The target was ribonuclease P protein component 4 from Methanocorpusculum labreanum.

Target sequence (residues cited without a prefix): MAKAEKGVSAKKIAQERVDILFERAKEARDEPELSARYVSLAREMAMKQRVRLAHYHRRSFCPSCHAYFIPGTNLRVRIQHGKIIYTCGICGAVTRIPLNKKTESR

Starting antibody Fv (heavy chain H: and light chain L:, each numbered sequentially): VH: EVQLVQSGAEVKKPGASVKVSCKASGYTFLYFMMHWVRQAPGQGLEWIGGIVPINGKTFYRRKFQGRVTMTADTSTSTVYMELSSLRSEDTAVYYCARNERYLRTLGYWGQGTLVTVSS VL: DVQVTQSPSSLSASVGDRVTITCRSSESLDDEDDNKYLSWYLHKPGKAPQLLIYEASTRASGVPDRFSGSGSGTDFTLTISSLQPEDFATYYCQQAKVGPLTFGQGTKVEIK

A model of the two together, with the target as the first chain:
Amino acid sequence: MAKAEKGVSAKKIAQERVDILFERAKEARDEPELSARYVSLAREMAMKQRVRLAHYHRRSFCPSCHAYFIPGTNLRVRIQHGKIIYTCGICGAVTRIPLNKKTESR
Amino acid sequence: EVQLVQSGAEVKKPGASVKVSCKASGYTFLYFMMHWVRQAPGQGLEWIGGIVPINGKTFYRRKFQGRVTMTADTSTSTVYMELSSLRSEDTAVYYCARNERYLRTLGYWGQGTLVTVSS
Amino acid sequence: DVQVTQSPSSLSASVGDRVTITCRSSESLDDEDDNKYLSWYLHKPGKAPQLLIYEASTRASGVPDRFSGSGSGTDFTLTISSLQPEDFATYYCQQAKVGPLTFGQGTKVEIK
Repeated sequence: MAKAEKGVSAKKIAQERVDILFERAKEARDEPELSARYVSLAREMAMKQRVRLAHYHRRSFCPSCHAYFIPGTNLRVRIQHGKIIYTCGICGAVTRIPLNKKTESR
Repeated sequence: EVQLVQSGAEVKKPGASVKVSCKASGYTFLYFMMHWVRQAPGQGLEWIGGIVPINGKTFYRRKFQGRVTMTADTSTSTVYMELSSLRSEDTAVYYCARNERYLRTLGYWGQGTLVTVSS
Repeated sequence: DVQVTQSPSSLSASVGDRVTITCRSSESLDDEDDNKYLSWYLHKPGKAPQLLIYEASTRASGVPDRFSGSGSGTDFTLTISSLQPEDFATYYCQQAKVGPLTFGQGTKVEIK
């Protein structure tokens, strides 16, 4: 084999890049257009390579309008009836998350 | 305070296109979706679609899909709606409107733009 | 799409009258937390629409106390307790639960 990279899959490389792009989005939260750009790139890469997003990545942006969430700025969080309720301040979409389930994966 | 100022009235022939602008001020433009609603003479209010300025994502009512294009210019805080292949039934007053924070209700409206399509 | 239908299509009333307009949706506008996704607007010719009521019963800022909303599920009501001269207009309900946003056909409230 001519190249040392033969043992690394396209999916594994894509997963690493998705993780980096979400970290860039978090770091860029004071620059909303830039954080939105990073989220868009991460989502496109995950879809193209069929990479599953971790729970904490999926909950960092609006599932309807895809804006990056900045709690208190464009995300309202409430707790009702044993659920965490996310309301997007940009488009008004509501997401309900049960409290009794683990929300992160490792 | 919040203001939405639209471009002036337009007269068009069937088959043409029209592009209406809506300039926003008095709030953080990137943090709210902008909607377009029209009212034809003698008719009720009809939602056309909306745009999310921060990423350009659009939502179009199915009836307008393929004829409408919405864009946002974040440097001028302006949203545009372009409607193509105009017909006489597209004669209407076109409004831009911003949703209330955390709601899908439309609390702030532009003054309206009359678009007349006549041969 | 969720359709909303208003009744009546028009009505005549005098200043001081109590006016009731109903809105019926093709499916429930409640969610599992009992939020009610219905809004009411006032629209006069040559003016932009004005939000009156959201979440079925909450008055928007600056809306007079004579306007009240009620209802749940598929049936909603706007009440004007004592009609004023500035209240002669067309009223629209709007469902805000699902996209696309949809409006009722309007109820024209006319003098006399």

Every structure and every change in binding described here was predicted by computation, and none was measured.

## Variant 1: H:Tyr102

Changing H:tyrosine 102 to phenylalanine, in CDR-H3, left predicted affinity about the same. Either ring lay against Leu75, Arg76, Thr87, Cys88 and Gly89 of the target. Phenylalanine added a backbone hydrogen bond with Gly89, while H:Ile54 lost contact with Ala36. The hydroxyl therefore seemed dispensable, and the starting design remained the reference, the best design so far.

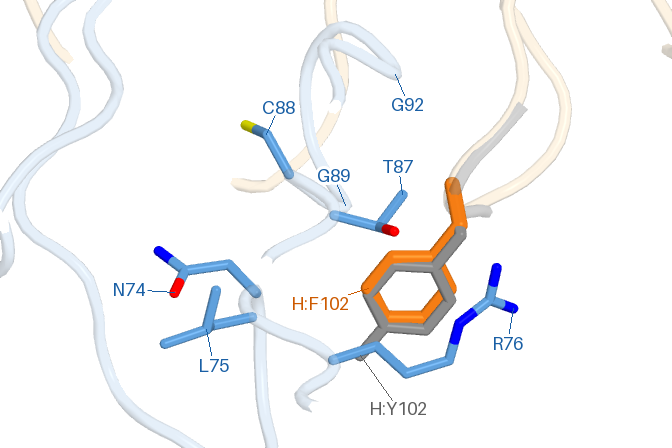
H:tyrosine 102 (old side chain, gray) to phenylalanine (new, orange), with target residues including Leu75, Arg76 and Gly89 in blue. Each close-up shows one of several predicted models, with close polar atoms joined by dashes; the discussion ignores those that don't recur across predictions.

## Variant 2: H:Lys57

In CDR-H2, H:lysine 57 to arginine gave a slight predicted gain. Lysine had rested against the target loop at Cys65 and His66. Arginine kept both contacts and added a hydrogen bond to the backbone of Ser64. With the charge unchanged, the benefit plausibly came from the reach and extra donors of the guanidinium group. This variant became the reference.

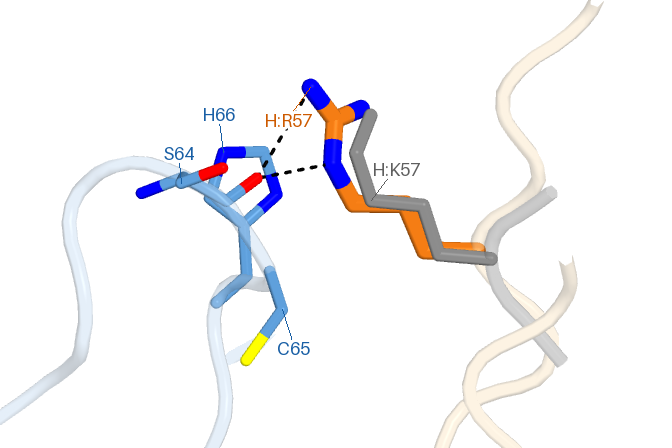
H:lysine 57 to arginine, beside target Ser64, Cys65 and His66.

## Variant 3: H:Ile54, H:Arg101 and H:Thr105

This variant combined H:isoleucine 54 to valine in CDR-H2 with H:arginine 101 to proline and H:threonine 105 to serine in CDR-H3, and predicted binding was essentially unchanged. Valine still met Pro32 and Ala36 and also touched Glu33. Proline, which has no donor, gave up arginine's hydrogen bond to the Thr73 backbone, and neither residue at H:105 held a steady contact. Small gains and losses may have cancelled. None of the replacements was kept.

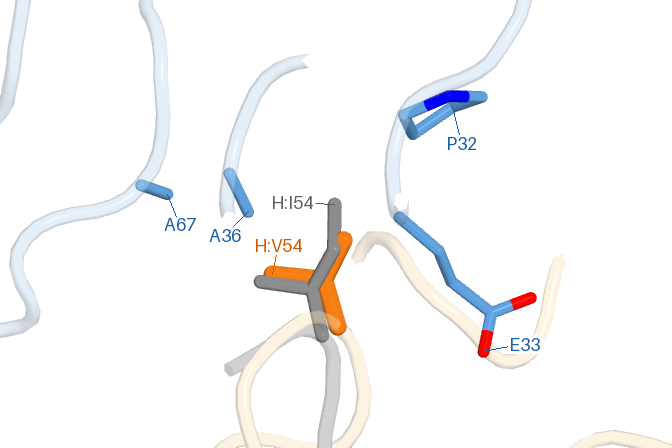
H:isoleucine 54 to valine, near target Pro32, Glu33 and Ala36.

## Variant 4: L:Asp33

Predicted affinity held level when CDR-L1 received L:aspartate 33 to glutamate. Aspartate had touched Gln80, hydrogen-bonded to His81 and formed a salt bridge with Arg96. The longer acid lost His81 but reached Ile85 and paired with Lys83 as well as Arg96. This basic patch apparently accepted either carboxylate, and the reference stood.

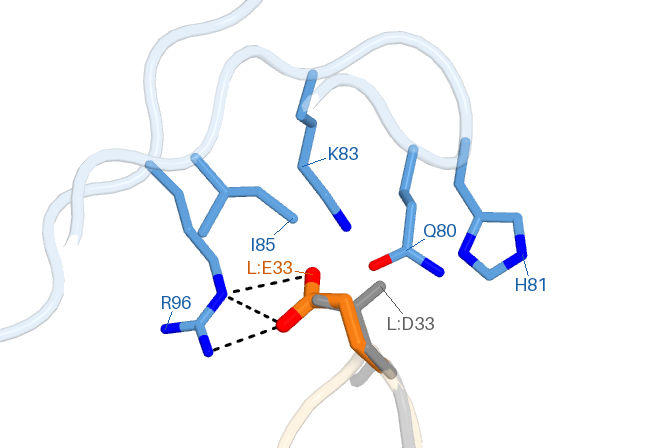
L:aspartate 33 to glutamate, with target His81, Lys83 and Arg96.

## Variant 5: H:Ile54, H:Arg57 and H:Tyr102

Together, H:isoleucine 54 to tyrosine, H:arginine 57 to leucine and H:tyrosine 102 to serine caused a large predicted loss. The complex could not be modelled reliably, so the new contacts were unknown. Serine removed the ring that had covered Leu75 and Arg76, leucine could not supply arginine's bond to Ser64, and tyrosine added bulk beside the target helix. Any of these might have contributed, and all were dropped.

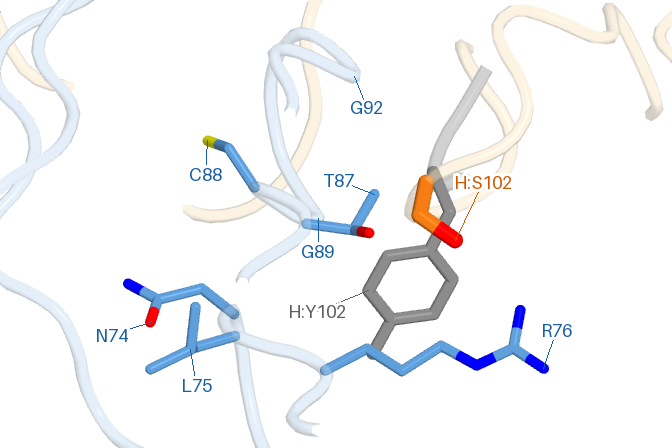
H:tyrosine 102 to serine, with target Leu75, Arg76 and Thr87 to Gly89.

## Variant 6: H:Arg104 and L:Asp31

With H:arginine 104 to isoleucine in CDR-H3 and L:aspartate 31 to tyrosine in CDR-L1, predicted binding was weaker. Isoleucine preserved the contact with Gly92. Tyrosine spread over Ile85, Val94 and Thr95 and bonded to the Arg96 backbone, but aspartate's salt bridge to Arg96 was gone. That charge pair may have been worth more than the new packing, although losing H:Arg104 could also have been responsible. Neither replacement was retained.

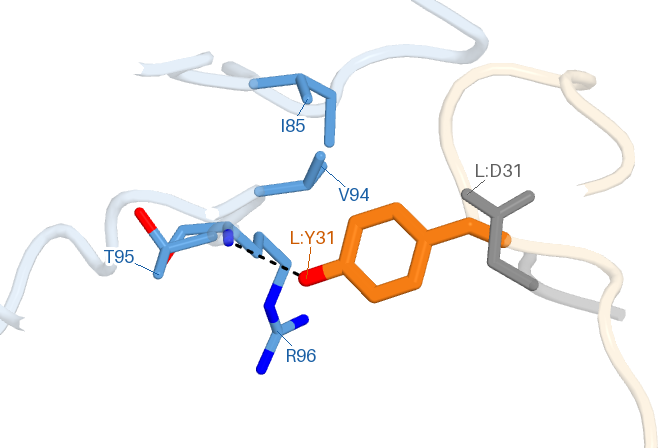
L:aspartate 31 to tyrosine, beside target Ile85, Val94, Thr95 and Arg96.

## Variant 7: H:Arg57, H:Phe59 and H:Leu103

The replacements were H:arginine 57 to methionine and H:phenylalanine 59 to glutamine in CDR-H2, plus H:leucine 103 to histidine in CDR-H3. Predicted affinity hardly moved. Methionine kept Cys65 but let go of Ser64 and His66, while H:59 and H:103 only grazed the target before and after. New contacts elsewhere, including H:Asn99 with Cys91 and H:Arg104 with Ala93, may have compensated. The reference was unchanged.

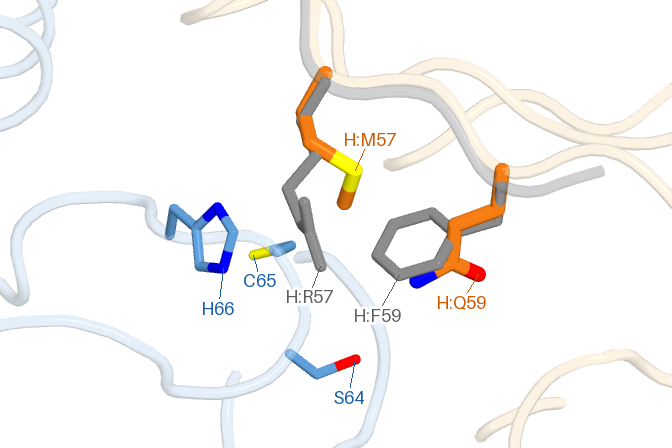
H:arginine 57 to methionine and H:phenylalanine 59 to glutamine, near target Ser64, Cys65 and His66.

## Variant 8: H:Tyr31, H:Tyr102 and H:Leu103

When H:tyrosine 31 to asparagine in CDR-H1 was combined with H:tyrosine 102 to phenylalanine and H:leucine 103 to arginine, predicted affinity rose slightly. The contacts did not explain why. Asparagine gave up tyrosine's packing against Pro32 and Thr73 and merely brushed Gly89 and Ile90. The ring at H:102 kept its partners, and H:103 stayed at the margin near Cys91 and Gly92. No single replacement could be credited, and all three passed into the new reference.

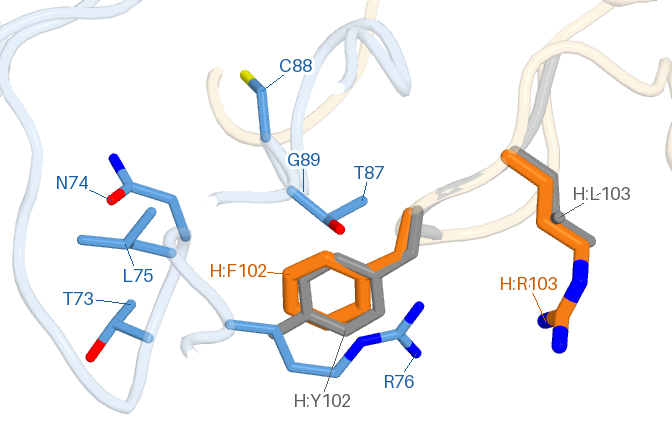
H:tyrosine 102 to phenylalanine and H:leucine 103 to arginine, with target Thr73 to Arg76 and Thr87 to Gly89.

## Variant 9: H:Ile54 and H:Arg101

Pairing H:isoleucine 54 to phenylalanine with H:arginine 101 to lysine produced a predicted loss. Lysine maintained the hydrogen bond to the Thr73 backbone. Phenylalanine kept Ala36 but left Pro32, reaching instead to Cys65, His66, Ala67 and Ile90, and H:Met33 lost its contact with Cys91. The larger ring may have disturbed the fit despite its wider footprint, though its effect was not isolated. The pair was discarded.

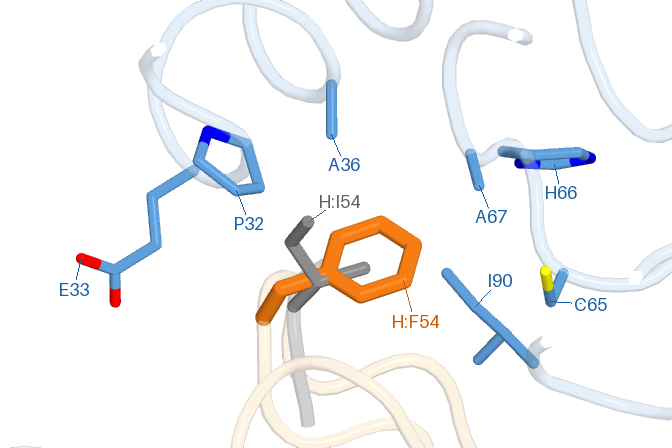
H:isoleucine 54 to phenylalanine, among target Pro32, Ala36, Cys65 to Ala67 and Ile90.

## Variant 10: H:Asn55, H:Arg101 and H:Phe102

Here H:asparagine 55 to tyrosine in CDR-H2 accompanied H:arginine 101 to serine and H:phenylalanine 102 to threonine, and predicted binding was far weaker. No trustworthy binding geometry emerged. In the reference, H:Asn55 and H:Arg101 had bonded to the backbones of Cys65 and Thr73, and H:Phe102 had lain across the target strands. As in variant 5, a large predicted loss coincided with removal of that ring, which suggested a need for it without proving one. The reference stayed.

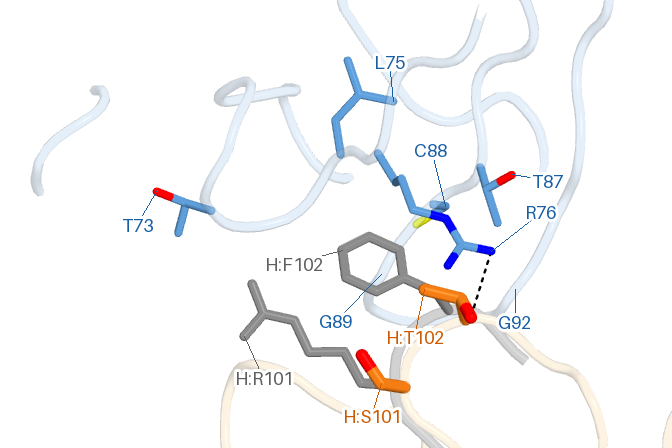
H:phenylalanine 102 to threonine and H:arginine 101 to serine, with target Thr73, Leu75, Arg76 and Gly89.

## Variant 11: H:Phe102

On its own, H:phenylalanine 102 to tyrosine made no appreciable difference to predicted affinity. The ring covered the same patch, at Leu75, Arg76 and Thr87 to Gly89, although L:Asp33 lost its hydrogen bond to His81. This agreed with variant 1 in suggesting that the hydroxyl mattered little. The reference kept phenylalanine.

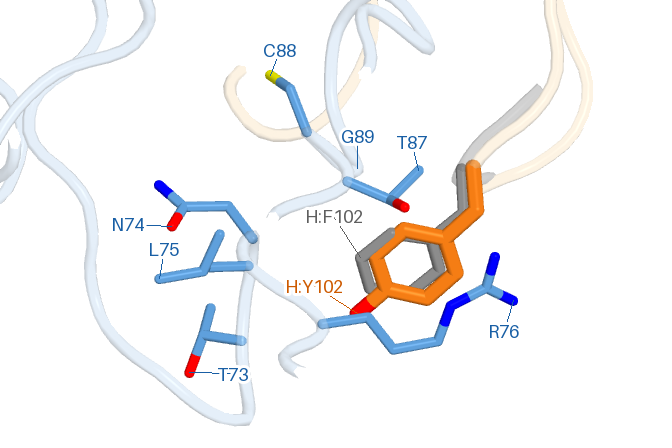
H:phenylalanine 102 to tyrosine, beside target Leu75, Arg76 and Thr87 to Gly89.

## Variant 12: H:Asn31, H:Asn55 and L:Tyr37

After H:asparagine 31 to tryptophan, H:asparagine 55 to isoleucine and, in CDR-L1, L:tyrosine 37 to phenylalanine, predicted affinity fell. Tryptophan turned a marginal position into a broad contact with Pro32, Ile70, Thr73, Asn74 and Ile90. Isoleucine leaned on His66 but could not reproduce asparagine's bond to the Cys65 backbone, and L:37 lost its faint touch on Val94 and Arg96. The missing hydrogen bond was one plausible cause. Nothing was carried forward.

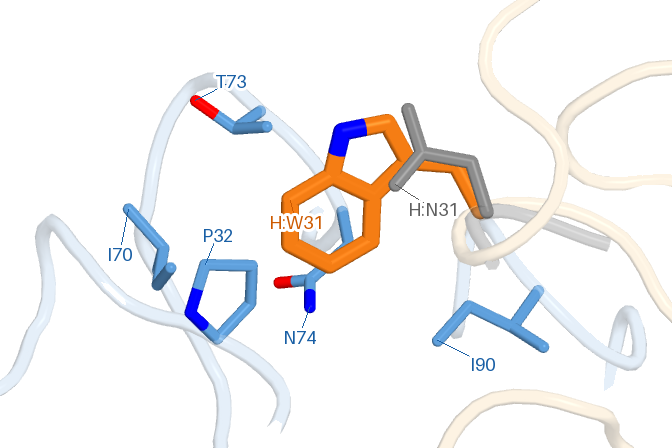
H:asparagine 31 to tryptophan, with target Pro32, Ile70, Thr73, Asn74 and Ile90.

## Variant 13: H:Ile54 and H:Phe102

Combining H:isoleucine 54 to valine with H:phenylalanine 102 to tyrosine made predicted binding stronger. Valine sat against Pro32 and Glu33, where isoleucine had met Pro32 and Ala36, and H:Leu30 gained contact with Pro32. The contacts at H:102 were unchanged.

Because tyrosine alone had been neutral on this same reference, valine was the likely source, perhaps by letting the target helix settle closer. It had brought no net predicted gain in variant 3, so the benefit seemed to depend on the accompanying residues. This variant became the reference.

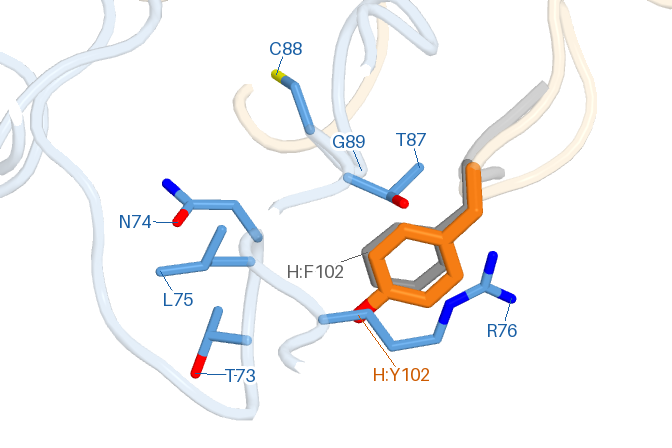
H:phenylalanine 102 to tyrosine, near target Thr73 to Arg76 and Thr87 to Gly89.

## Variant 14: H:Tyr102 and H:Arg104

Within CDR-H3, H:tyrosine 102 to phenylalanine and H:arginine 104 to glycine brought a large predicted loss. Phenylalanine retained the ring's contacts, adding Asn74 and a backbone bond with Gly89, whereas glycine lost arginine's packing against Gly92. Since the aromatic exchange had been neutral in isolation, glycine was the probable cause. Besides removing a side chain and its charge, it may have made the loop too flexible. The variant was set aside.

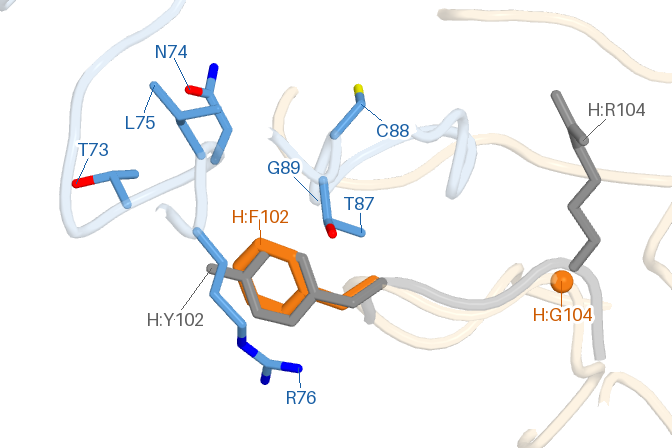
H:tyrosine 102 to phenylalanine and H:arginine 104 to glycine, with target Asn74, Leu75, Arg76 and Gly89.

## Variant 15: H:Phe32, H:Val54 and H:Asn55

With H:phenylalanine 32 to tyrosine in CDR-H1, H:valine 54 to methionine and H:asparagine 55 to tyrosine, predicted affinity fell sharply. Position H:32 remained peripheral, and methionine traded Glu33 for Ala36. H:Tyr55 lost the bond to Cys65 but packed widely and bonded to the backbones of His66, Ala67 and Tyr68. Meanwhile, packing was lost between H:Leu30 and Pro32, H:Met33 and Ile90, and framework H:Thr74 and Glu33. A bulkier CDR-H2 may have pushed its neighbours off the target. The reference was retained.

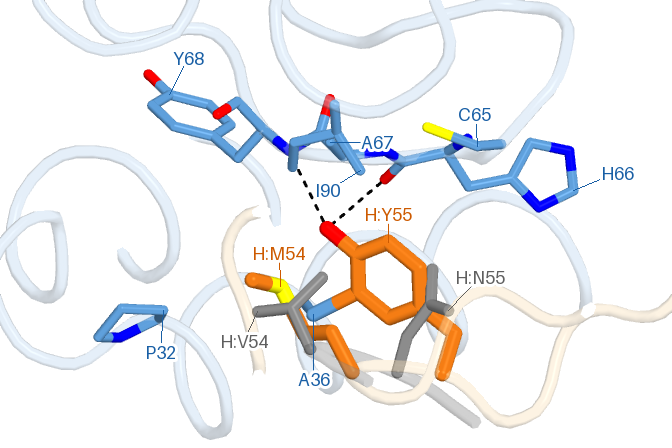
H:asparagine 55 to tyrosine and H:valine 54 to methionine, beside target Pro32, Ala36 and Cys65 to Tyr68.

## Variant 16: H:Asn31 and L:Tyr37

Making H:asparagine 31 to aspartate together with L:tyrosine 37 to glycine left predicted binding much as before. Aspartate, like asparagine, only skimmed Gly89 and Ile90, and glycine removed a glancing contact with Val94 and Arg96. Both positions appeared to lie on a tolerant rim of the interface. Neither replacement was adopted.

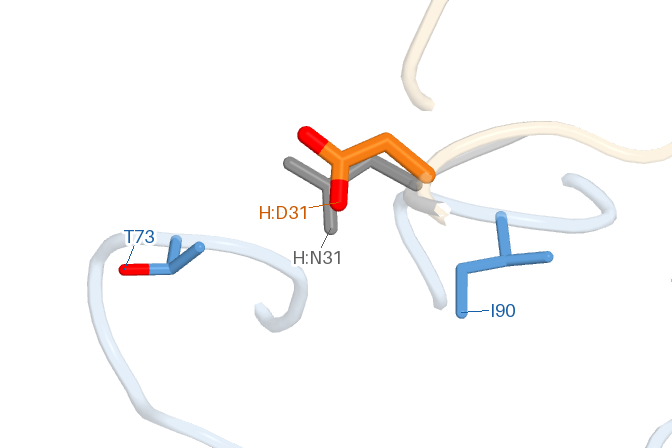
H:asparagine 31 to aspartate, near target Thr73 and Ile90.

## The final design and what the target favored

The best design was variant 13, whose predicted binding was far stronger than that of the starting Fv and whose interface was modelled with confidence. It carried H:tyrosine 31 to asparagine, H:isoleucine 54 to valine, H:lysine 57 to arginine and H:leucine 103 to arginine.

Final sequence: VH: EVQLVQSGAEVKKPGASVKVSCKASGYTFLNFMMHWVRQAPGQGLEWIGGIVPVNGRTFYRRKFQGRVTMTADTSTSTVYMELSSLRSEDTAVYYCARNERYRRTLGYWGQGTLVTVSS VL: DVQVTQSPSSLSASVGDRVTITCRSSESLDDEDDNKYLSWYLHKPGKAPQLLIYEASTRASGVPDRFSGSGSGTDFTLTISSLQPEDFATYYCQQAKVGPLTFGQGTKVEIK

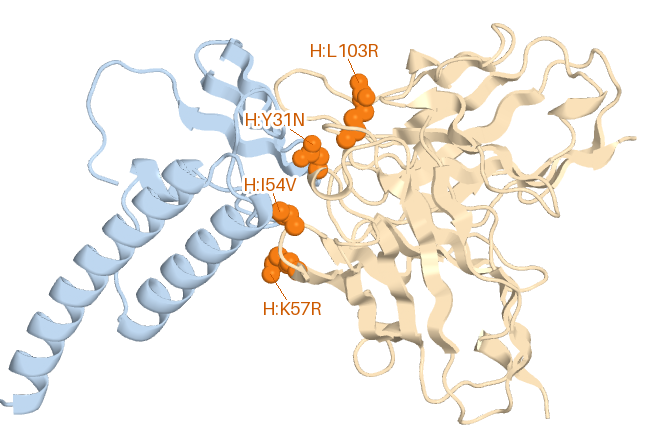
The whole final complex, with the target in pale blue, the binder in pale orange and side chains that differ from the start as orange spheres.

In CDR-H3, the predictions favored an aromatic ring at H:102, either tyrosine or phenylalanine, across Leu75, Arg76 and Thr87 to Gly89, with arginine at H:104 against Gly92. Around them, the binder engaged exposed target backbone: H:Arg101 bonded to Thr73, and H:Met33 and H:Asn99, neither of which was varied, bonded to Ile90.

In CDR-H2, they favored a small branched side chain at H:54 beside Pro32, asparagine at H:55 for the Cys65 backbone and, mildly, arginine at H:57 for Ser64. Acidic residues at L:31 to L:33 complemented Lys83 and Arg96, with either acid serving at L:33. Positions H:59, H:103, H:105 and L:37 appeared permissive.

The predictions disfavored variants with a small polar residue at H:102, glycine at H:104, bulky residues at H:54 or H:55, or the joint loss of H:Arg104 and L:Asp31, although all of this rested on combined replacements. Larger side chains repeatedly made new contacts in variants whose predicted affinity fell, so preserving the existing fit appeared more valuable than enlarging the footprint.